The target is an ester cyclase from Pectobacterium.

Target sequence: MNDNASLAAAFYQAFNANDHAAFDRLLAANWVNHPADPGQPNTPAGFKRAVAHTHAAFEGFHIDIEAVVAENDLVVCRIAMRGRHVGDFDRWKASGQQVRFSGMDMHRIEGGRISETWHFENFDGLKTEETA

Starting nanobody binder, numbered sequentially along its chain: EVQLVESGGGLVKPGGSLRLSCAASGFTVSDYHMFWFRQAPGKEREFVSAILTDGSTDYADSVKGRFTISRDNAKNSLYLQMNSLRAEDTAVYYCVTVILEGGKLNIYWGQGTLVTVSS

Predicted complex (target, then binder):
Amino acid sequence: MNDNASLAAAFYQAFNANDHAAFDRLLAANWVNHPADPGQPNTPAGFKRAVAHTHAAFEGFHIDIEAVVAENDLVVCRIAMRGRHVGDFDRWKASGQQVRFSGMDMHRIEGGRISETWHFENFDGLKTEETA
Amino acid sequence: EVQLVESGGGLVKPGGSLRLSCAASGFTVSDYHMFWFRQAPGKEREFVSAILTDGSTDYADSVKGRFTISRDNAKNSLYLQMNSLRAEDTAVYYCVTVILEGGKLNIYWGQGTLVTVSS
Repeated sequence: MNDNASLAAAFYQAFNANDHAAFDRLLAANWVNHPADPGQPNTPAGFKRAVAHTHAAFEGFHIDIEAVVAENDLVVCRIAMRGRHVGDFDRWKASGQQVRFSGMDMHRIEGGRISETWHFENFDGLKTEETA
Repeated sequence: EVQLVESGGGLVKPGGSLRLSCAASGFTVSDYHMFWFRQAPGKEREFVSAILTDGSTDYADSVKGRFTISRDNAKNSLYLQMNSLRAEDTAVYYCVTVILEGGKLNIYWGQGTLVTVSS
């Protein structure tokens, strides 16, 4: 995959498949996340553990790419995440419900690999009536 | 039509302060995530700060504690208060947003305002 939008698509395919080896090809060795995933070091290894944790917390976890723009070295993706909330995830206790929540990611591409990611999630879809 | 117009840049000594403004038109600033990016001469564009639709804020580590992002919904404007400025803060500063329009995601950049931090 040689264009920047295709790299971003491959990133989400790897996330959806929990494909840790694919991240070794997609991420720069010095890749950093903004912010780091909760409870993990800000490294590709920490990110892979966060991906595995996400699949454990949400049965049938899946990211849909809703829109993409690639401009110079940046790729911005609007995404939707879904699954059944079966395990605790950061501050949100498992509800047992099918949930959907949204996000926007910005990826910087250097040398054909993702070198930085900024991620912004709206977690309102994880709230329950008792927590609202 | 979406427009972003930055102002407030200038020459300032190290340790000084500046306040950047971004007047937005064609959309409501509180409906979208708003960003400041900067580009120093010969460098790639660098994330500075974000204010999200829910009002939460984020900052690059290099500016955390010195810069404050805010918005004024009545004036449809975005601001960046920059304190304790350093030579490394010299850059063109851009107001940025990302808008989904008719199924297409568009990145909008202002023209930029130059900040020079020099003795």

All structures and binding effects described here are computed predictions, and none has been measured.

The first step makes L105->V in CDR3 of the binder, and the predicted interface is far less stable than that of the parent, the best design so far. In the parent, L105 lies against a largely nonpolar patch formed by target strand residues A67, V68, V69, V76 and C77. With valine, the binder has no reliable placement on the target. Valine is also nonpolar, but it is shorter and branches nearer the backbone, so it may fail to reach across the patch.

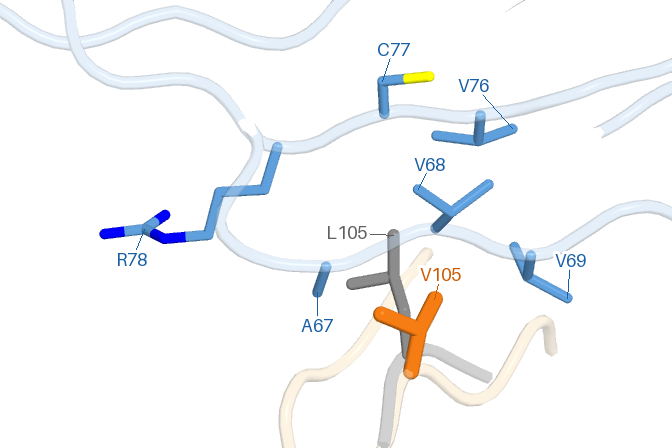
L105->V is overlaid on the parent's pose, with the old side chain in gray, the new one in orange and target residues, including A67, V69 and V76, in blue. Dashes in these pictures mark polar contacts in a single prediction; the text goes by what most predictions agree on, which may be fewer bonds.

The next step makes G102->D/L105->Y, both in CDR3, and the variant is predicted to bind far less tightly than the parent. Binder G102 has no steady target contact to lose, whereas L105 occupies the nonpolar patch. The variant settles into no clear binding mode. A large ring with a hydroxyl may suit that patch poorly, but replacing a flexible glycine with a charged residue could also disturb the loop.

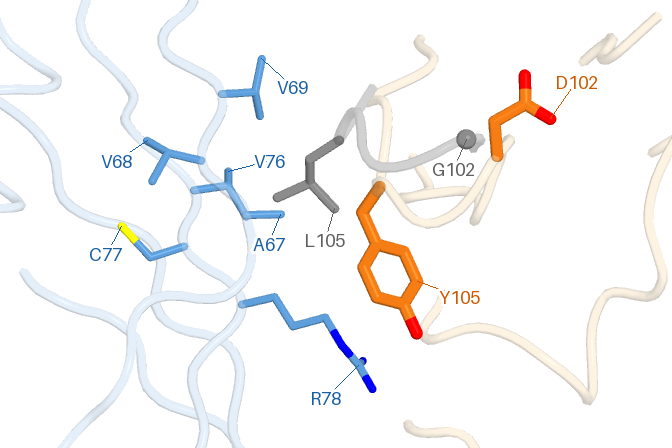
G102->D/L105->Y is superimposed on the parent's pose near target A67, V69, V76 and R78.

There is reason to expect that H33->Y, in CDR1, makes binding neither stronger nor weaker. Binder H33 rests against target M104, and tyrosine does the same. One flat ring appears to stand in for another without adding a new contact, and the parent is retained.

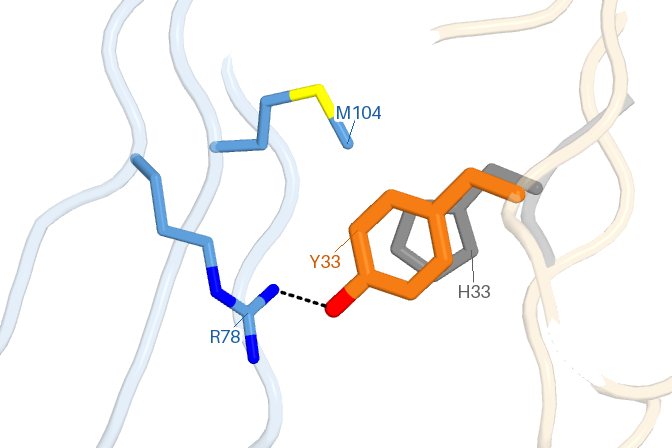
H33->Y is shown beside target R78 and M104.

For L105->F, the computed verdict is a severely impaired binder. The contacts of leucine with the patch around target V69 and V76 give way to an uncertain placement. Because phenylalanine is strongly hydrophobic, the result suggests that side-chain shape matters here as well as nonpolar character.

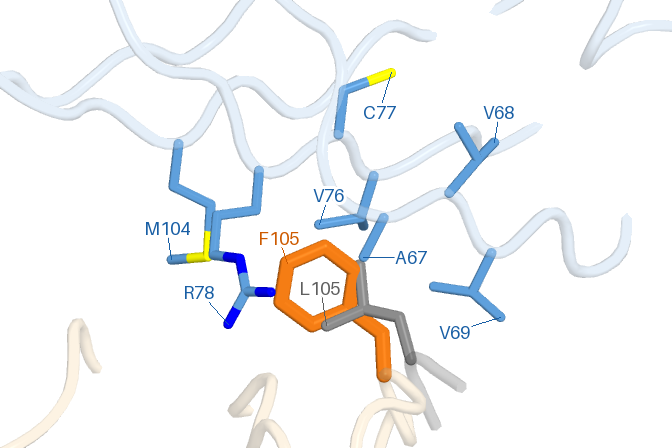
L105->F is shown with target A67, V69, V76, C77 and M104.

Next to the parent, the L52->F/L100->Y variant is predicted to bind far worse. In the parent, L52 in CDR2 contacts target F120, while L100 in CDR3 only grazes target A67 and R78. Both changes introduce aromatic rings, but no dependable complex emerges, so the contacts cannot show which change is responsible.

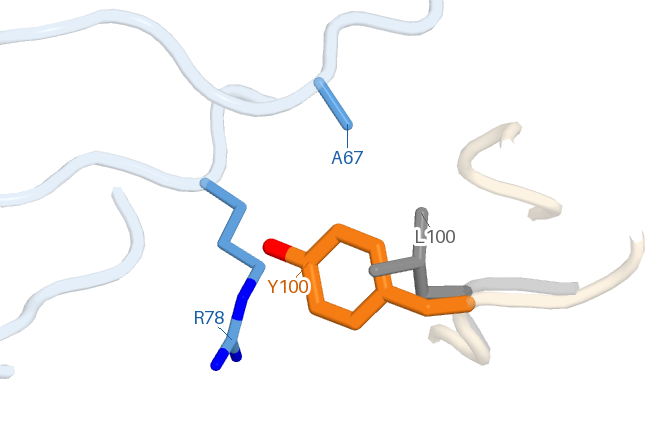
L100->Y is overlaid on the parent's pose beside target A67 and R78.

After H33->W, the modelled interface is far less stable. Histidine and tyrosine at this binder position both meet target M104, but the tryptophan variant cannot be placed with confidence. Its larger double ring may be difficult to accommodate among the neighbouring residues of this parent.

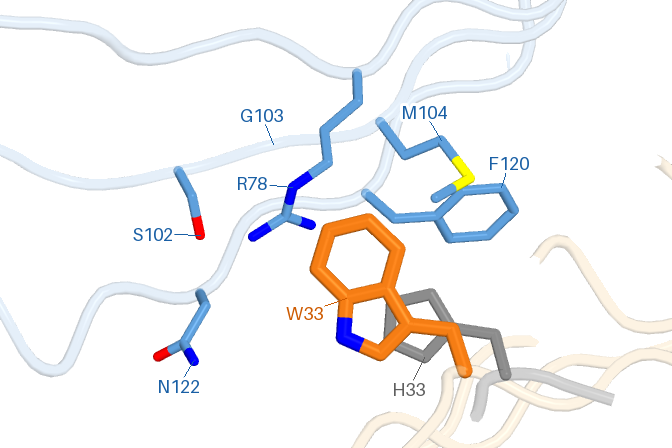
H33->W is shown among target R78, M104, F120 and N122.

The F35->G/L105->N variant is expected to form a much looser complex than the parent. Binder F35, in CDR1, contacts target M104, M106 and F120, and binder L105 covers the patch around target V76. Glycine removes the first side chain and asparagine makes the second polar, leaving no well-defined pose. Lost hydrophobic packing is a likely cause, although the share of each change is unknown.

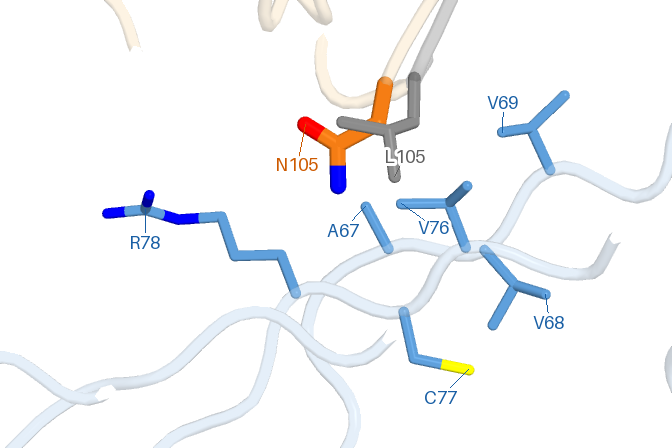
L105->N is superimposed on the parent's pose near target A67, V68, V69 and V76.

The CDR3 change I107->N is expected to make binding much weaker. Binder I107 sits against target V69, E71 and V76, whereas the asparagine variant finds no convincing position. The two side chains are of broadly similar size, which points to the cost of placing a polar amide against the target's valines.

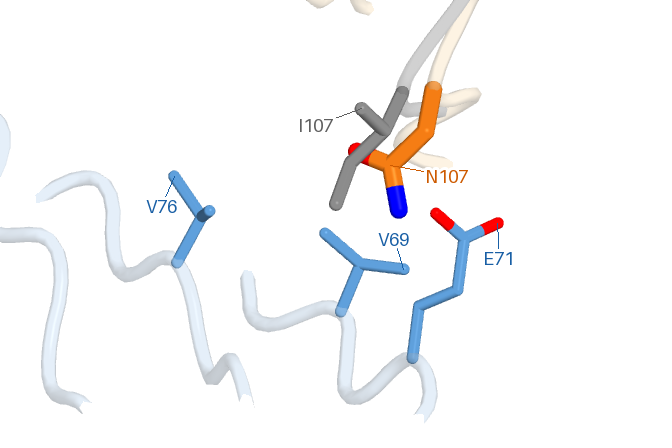
I107->N is overlaid on the parent's pose with target V69, E71 and V76.

The prediction for H33->L/D58->T is a greatly impaired binder. In the parent, H33 contacts target M104, and D58 in CDR2 brushes target F120. The variant loses a ring at one position and a negative charge at the other, and its binding mode is unresolved, so neither loss can be singled out. The starting design is still the parent.

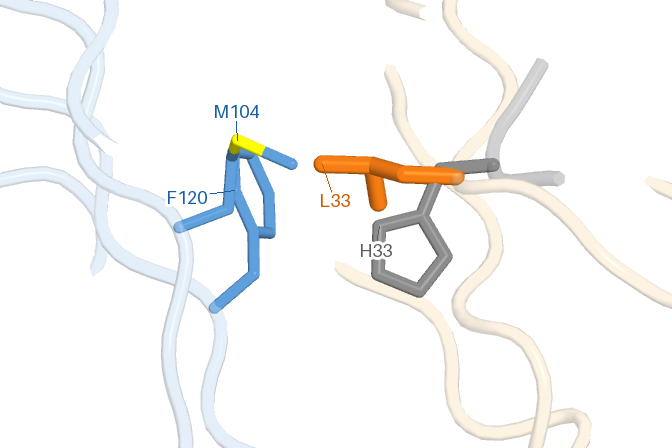
H33->L is shown beside target M104 and F120.

Compared with the parent, the T53->M/L100->Y variant is predicted to bind better, and it becomes the new parent. Where binder L100 only grazes target A67 and R78, tyrosine packs against both. Binder position 53, in CDR2, has no steady contact before or after. Elsewhere, binder L105 gains contact with target R78, and binder R45 loses its salt bridge to target D73. An aromatic ring suits the long chain and flat charged group of arginine, making Y100 a plausible source of the gain, but the step does not isolate it.

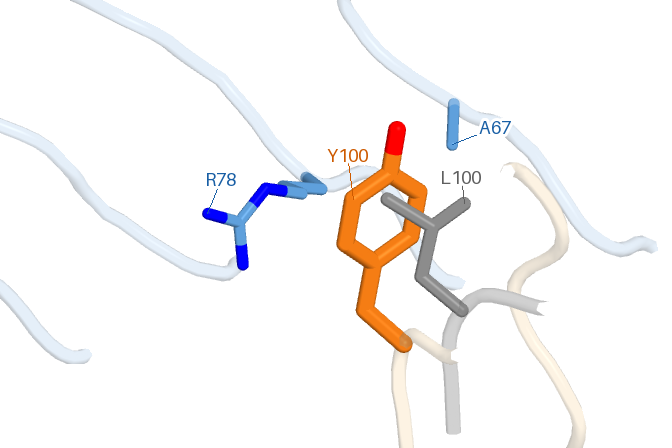
L100->Y is shown with target A67 and R78.

With D58->Y on this parent, the interface is predicted to be far less stable. Binder D58 now forms a hydrogen bond to target H34, and the tyrosine variant has no trustworthy pose. The change may give up that polar contact without finding a place for the ring in this setting.

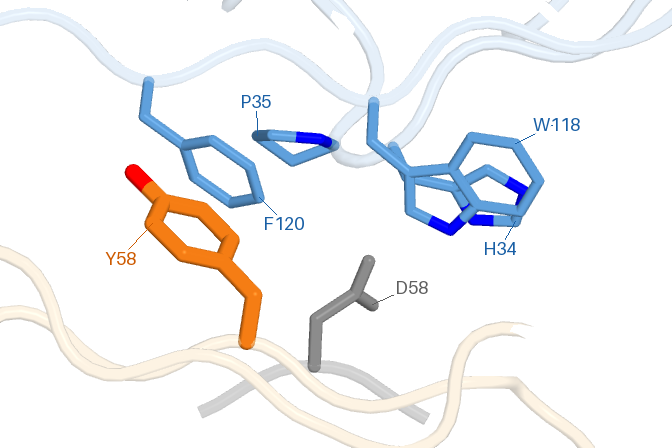
D58->Y is shown near target H34, P35, W118 and F120.

The H33->W/L52->F variant is computed to bind more tightly than the parent, and both changes are carried forward. Binder H33 touches target M104 and F120, while W33 keeps these contacts and extends to target D105, M106, W118 and H119. Binder F52, like the leucine before it, lies against target F120, which binder M53 and D54 now also meet. Binder F35 exchanges target F120 for W118.

The broad tryptophan ring seems well suited to this surface of methionines and aromatic residues. Yet H33->W alone, and L52->F together with L100->Y, are both strongly unfavorable in the starting design. The two rings may need each other, the M53/Y100 background, or both.

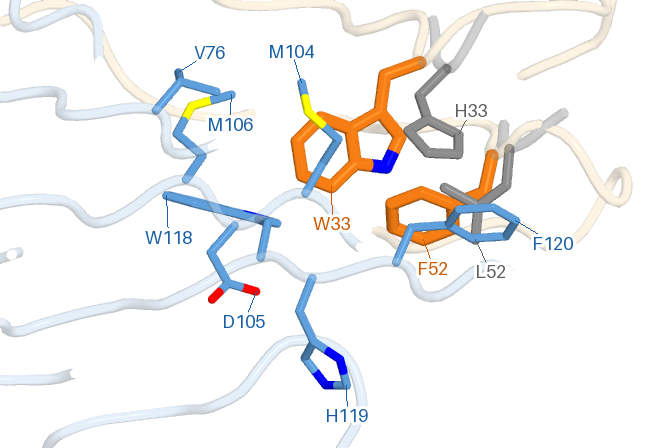
H33->W/L52->F is shown against target M104, M106, W118 and F120.

There is reason to expect much weaker binding after L105->W. In the parent, L105 contacts target A67, V68, V69, V76, C77 and M104, but with tryptophan no reliable arrangement is found. A rigid double ring probably matches this patch less well than a compact, branched side chain.

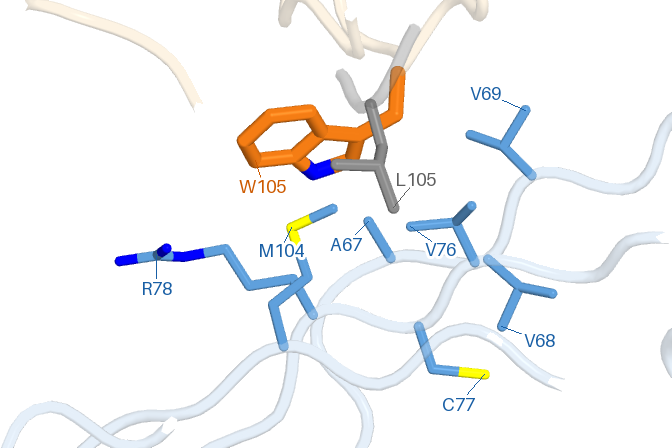
L105->W is shown with target A67, V69, V76, R78 and M104.

For V98->L/L105->F, both in CDR3, the predicted verdict is a heavily impaired binder. Binder V98 and L105 both touch target V76, and enlarging them together leaves the placement uncertain. L105->F is strongly unfavorable on its own in the starting design and could account for the result, so little can be concluded about V98->L.

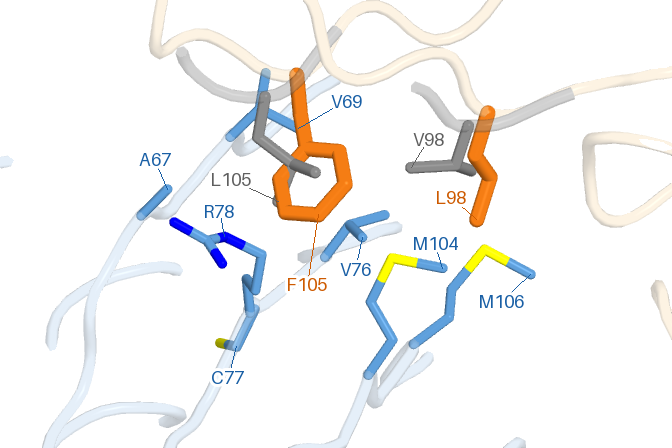
V98->L/L105->F is shown near target V69, V76, M104 and M106.

Next to the parent, the D58->Y variant is predicted to bind better, and it takes over as parent. Binder D58 touches and hydrogen-bonds to target H34. Tyrosine gives up the hydrogen bond but lies against both H34 and the adjacent target loop residue P35, whose rings offer suitable surfaces for aromatic packing. The earlier, unfavorable D58->Y variant differs only in lacking W33 and F52, so the benefit depends on that pair of changes, perhaps through a small shift in how CDR2 meets the target.

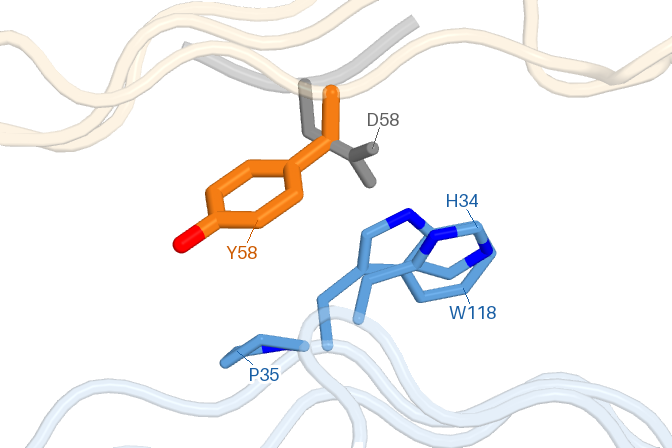
D58->Y is shown beside target H34, P35 and W118.

After Y100->L/I107->S, the computed interface is much less stable. In the parent, Y100 contacts target A67 and R78, and I107 contacts target V69 and V76. The variant has no well-supported pose. Returning to leucine may loosen the first pair of contacts, and a small polar serine probably covers the valines poorly, in line with I107->N. The two effects cannot be separated.

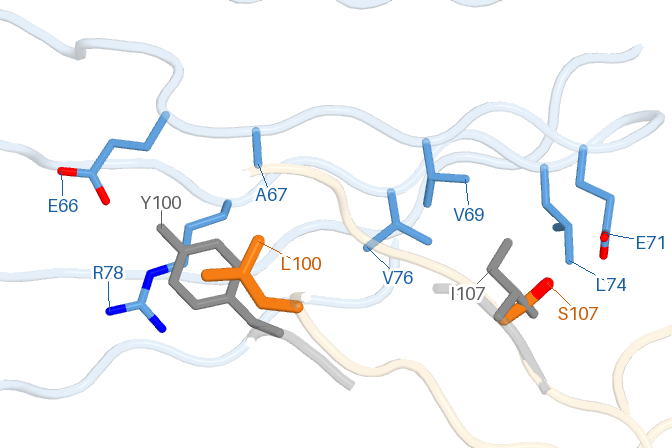
Y100->L/I107->S is overlaid on the parent's pose near target A67, V69, V76 and R78.

The Y58->W/Y100->R variant is predicted to bind far less tightly than the parent. It also adopts a different pose. Binder position 58 leaves target H34 and P35, and the tryptophan lands on target A67, V68, V69, V76, C77 and R78, the patch that L105 covers in the parent. Binder position 100 leaves target A67 and R78, and the arginine forms a salt bridge with target D73 while lying near the like charge of target R108. In the parent's pose, arginine would face the positive R78, which may encourage the rearrangement, although neither change is tested alone.

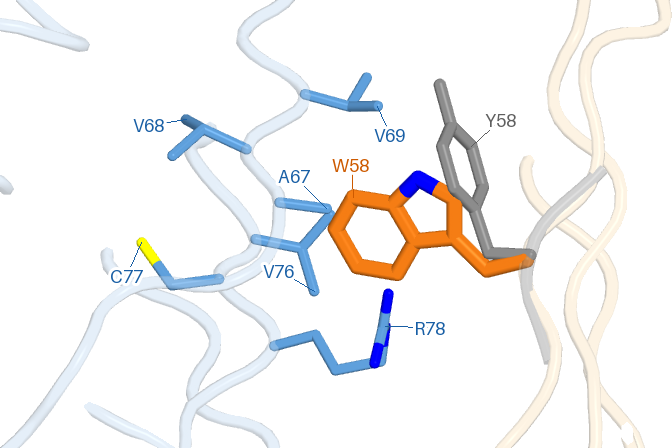
Y58->W is shown with the parent overlaid on the variant's pose, near target A67, V69, V76 and R78.

On the present parent, L105->F is expected to make binding much weaker. Phenylalanine touches the same target residues as leucine: A67, V68, V69, V76, C77, R78 and M104. Elsewhere, however, binder F47 loses contact with target H34, and binder V98 loses contact with target M104. The ring can evidently occupy the patch in this model, but it may do so by nudging other parts of the binder away. The parent is retained.

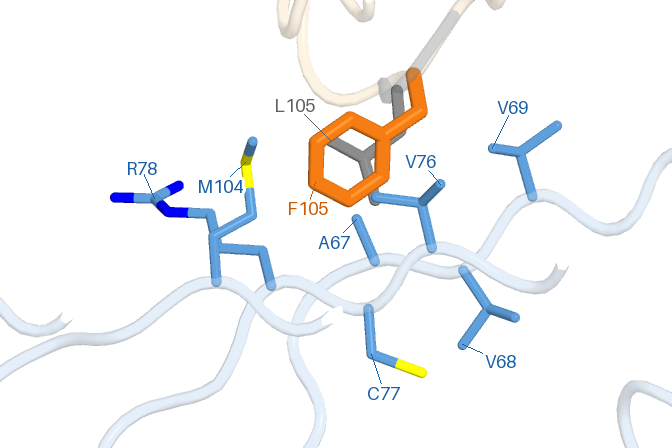
L105->F is shown among target A67, V69, V76, R78 and M104.

The best design overall carries H33->W/L52->F/T53->M/D58->Y/L100->Y. It is predicted to bind far better than the starting design, and its interface is modelled with confidence.

Final sequence: EVQLVESGGGLVKPGGSLRLSCAASGFTVSDYWMFWFRQAPGKEREFVSAIFMDGSTYYADSVKGRFTISRDNAKNSLYLQMNSLRAEDTAVYYCVTVIYEGGKLNIYWGQGTLVTVSS

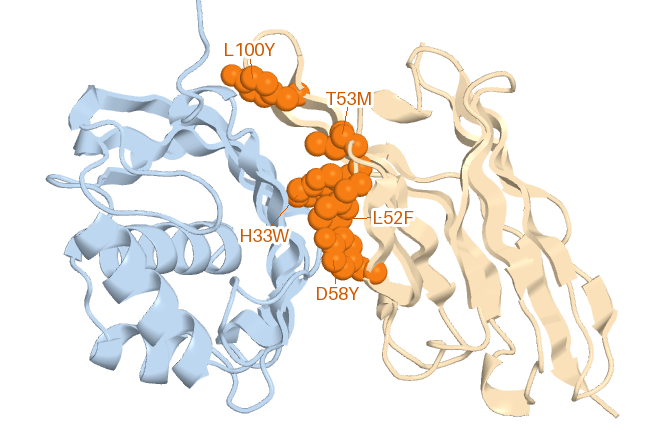
The whole final complex is shown with the target in pale blue, the binder in pale orange and the side chains that differ from the start as orange spheres.

Against this target, the predictions favor a binder that covers the strand surface with nonpolar side chains of the appropriate shape. The patch around target V69 and V76 is met by aliphatic CDR3 residues: V98, L105 and I107. Leucine at 105 is the clearest preference, since valine, phenylalanine and tryptophan are each strongly unfavorable alone, as are the paired changes containing tyrosine or asparagine. Both variants with a polar residue at 107 also fare badly.

Around that aliphatic group, the predictions favor aromatic rings. Binder W33 and F35 cover the region of target M106 and W118, binder F52 joins M53 and D54 at target F120, binder Y58 meets target H34 and P35, and binder Y100 meets target A67 and R78. The framework adds packing through F37, F47 and W109, a hydrogen bond from W109 to target E71, and a backbone hydrogen bond between R45 and target R108, although no step tests these positions.

The predictions argue against resizing binder L105, making position 105 or 107 polar, or exchanging the tyrosines at 58 and 100 for tryptophan and arginine together. They also caution against treating the aromatic changes as independent: W33 and F52 are favored as a pair in a binder that already has M53 and Y100, and Y58 is favored only once that pair is present.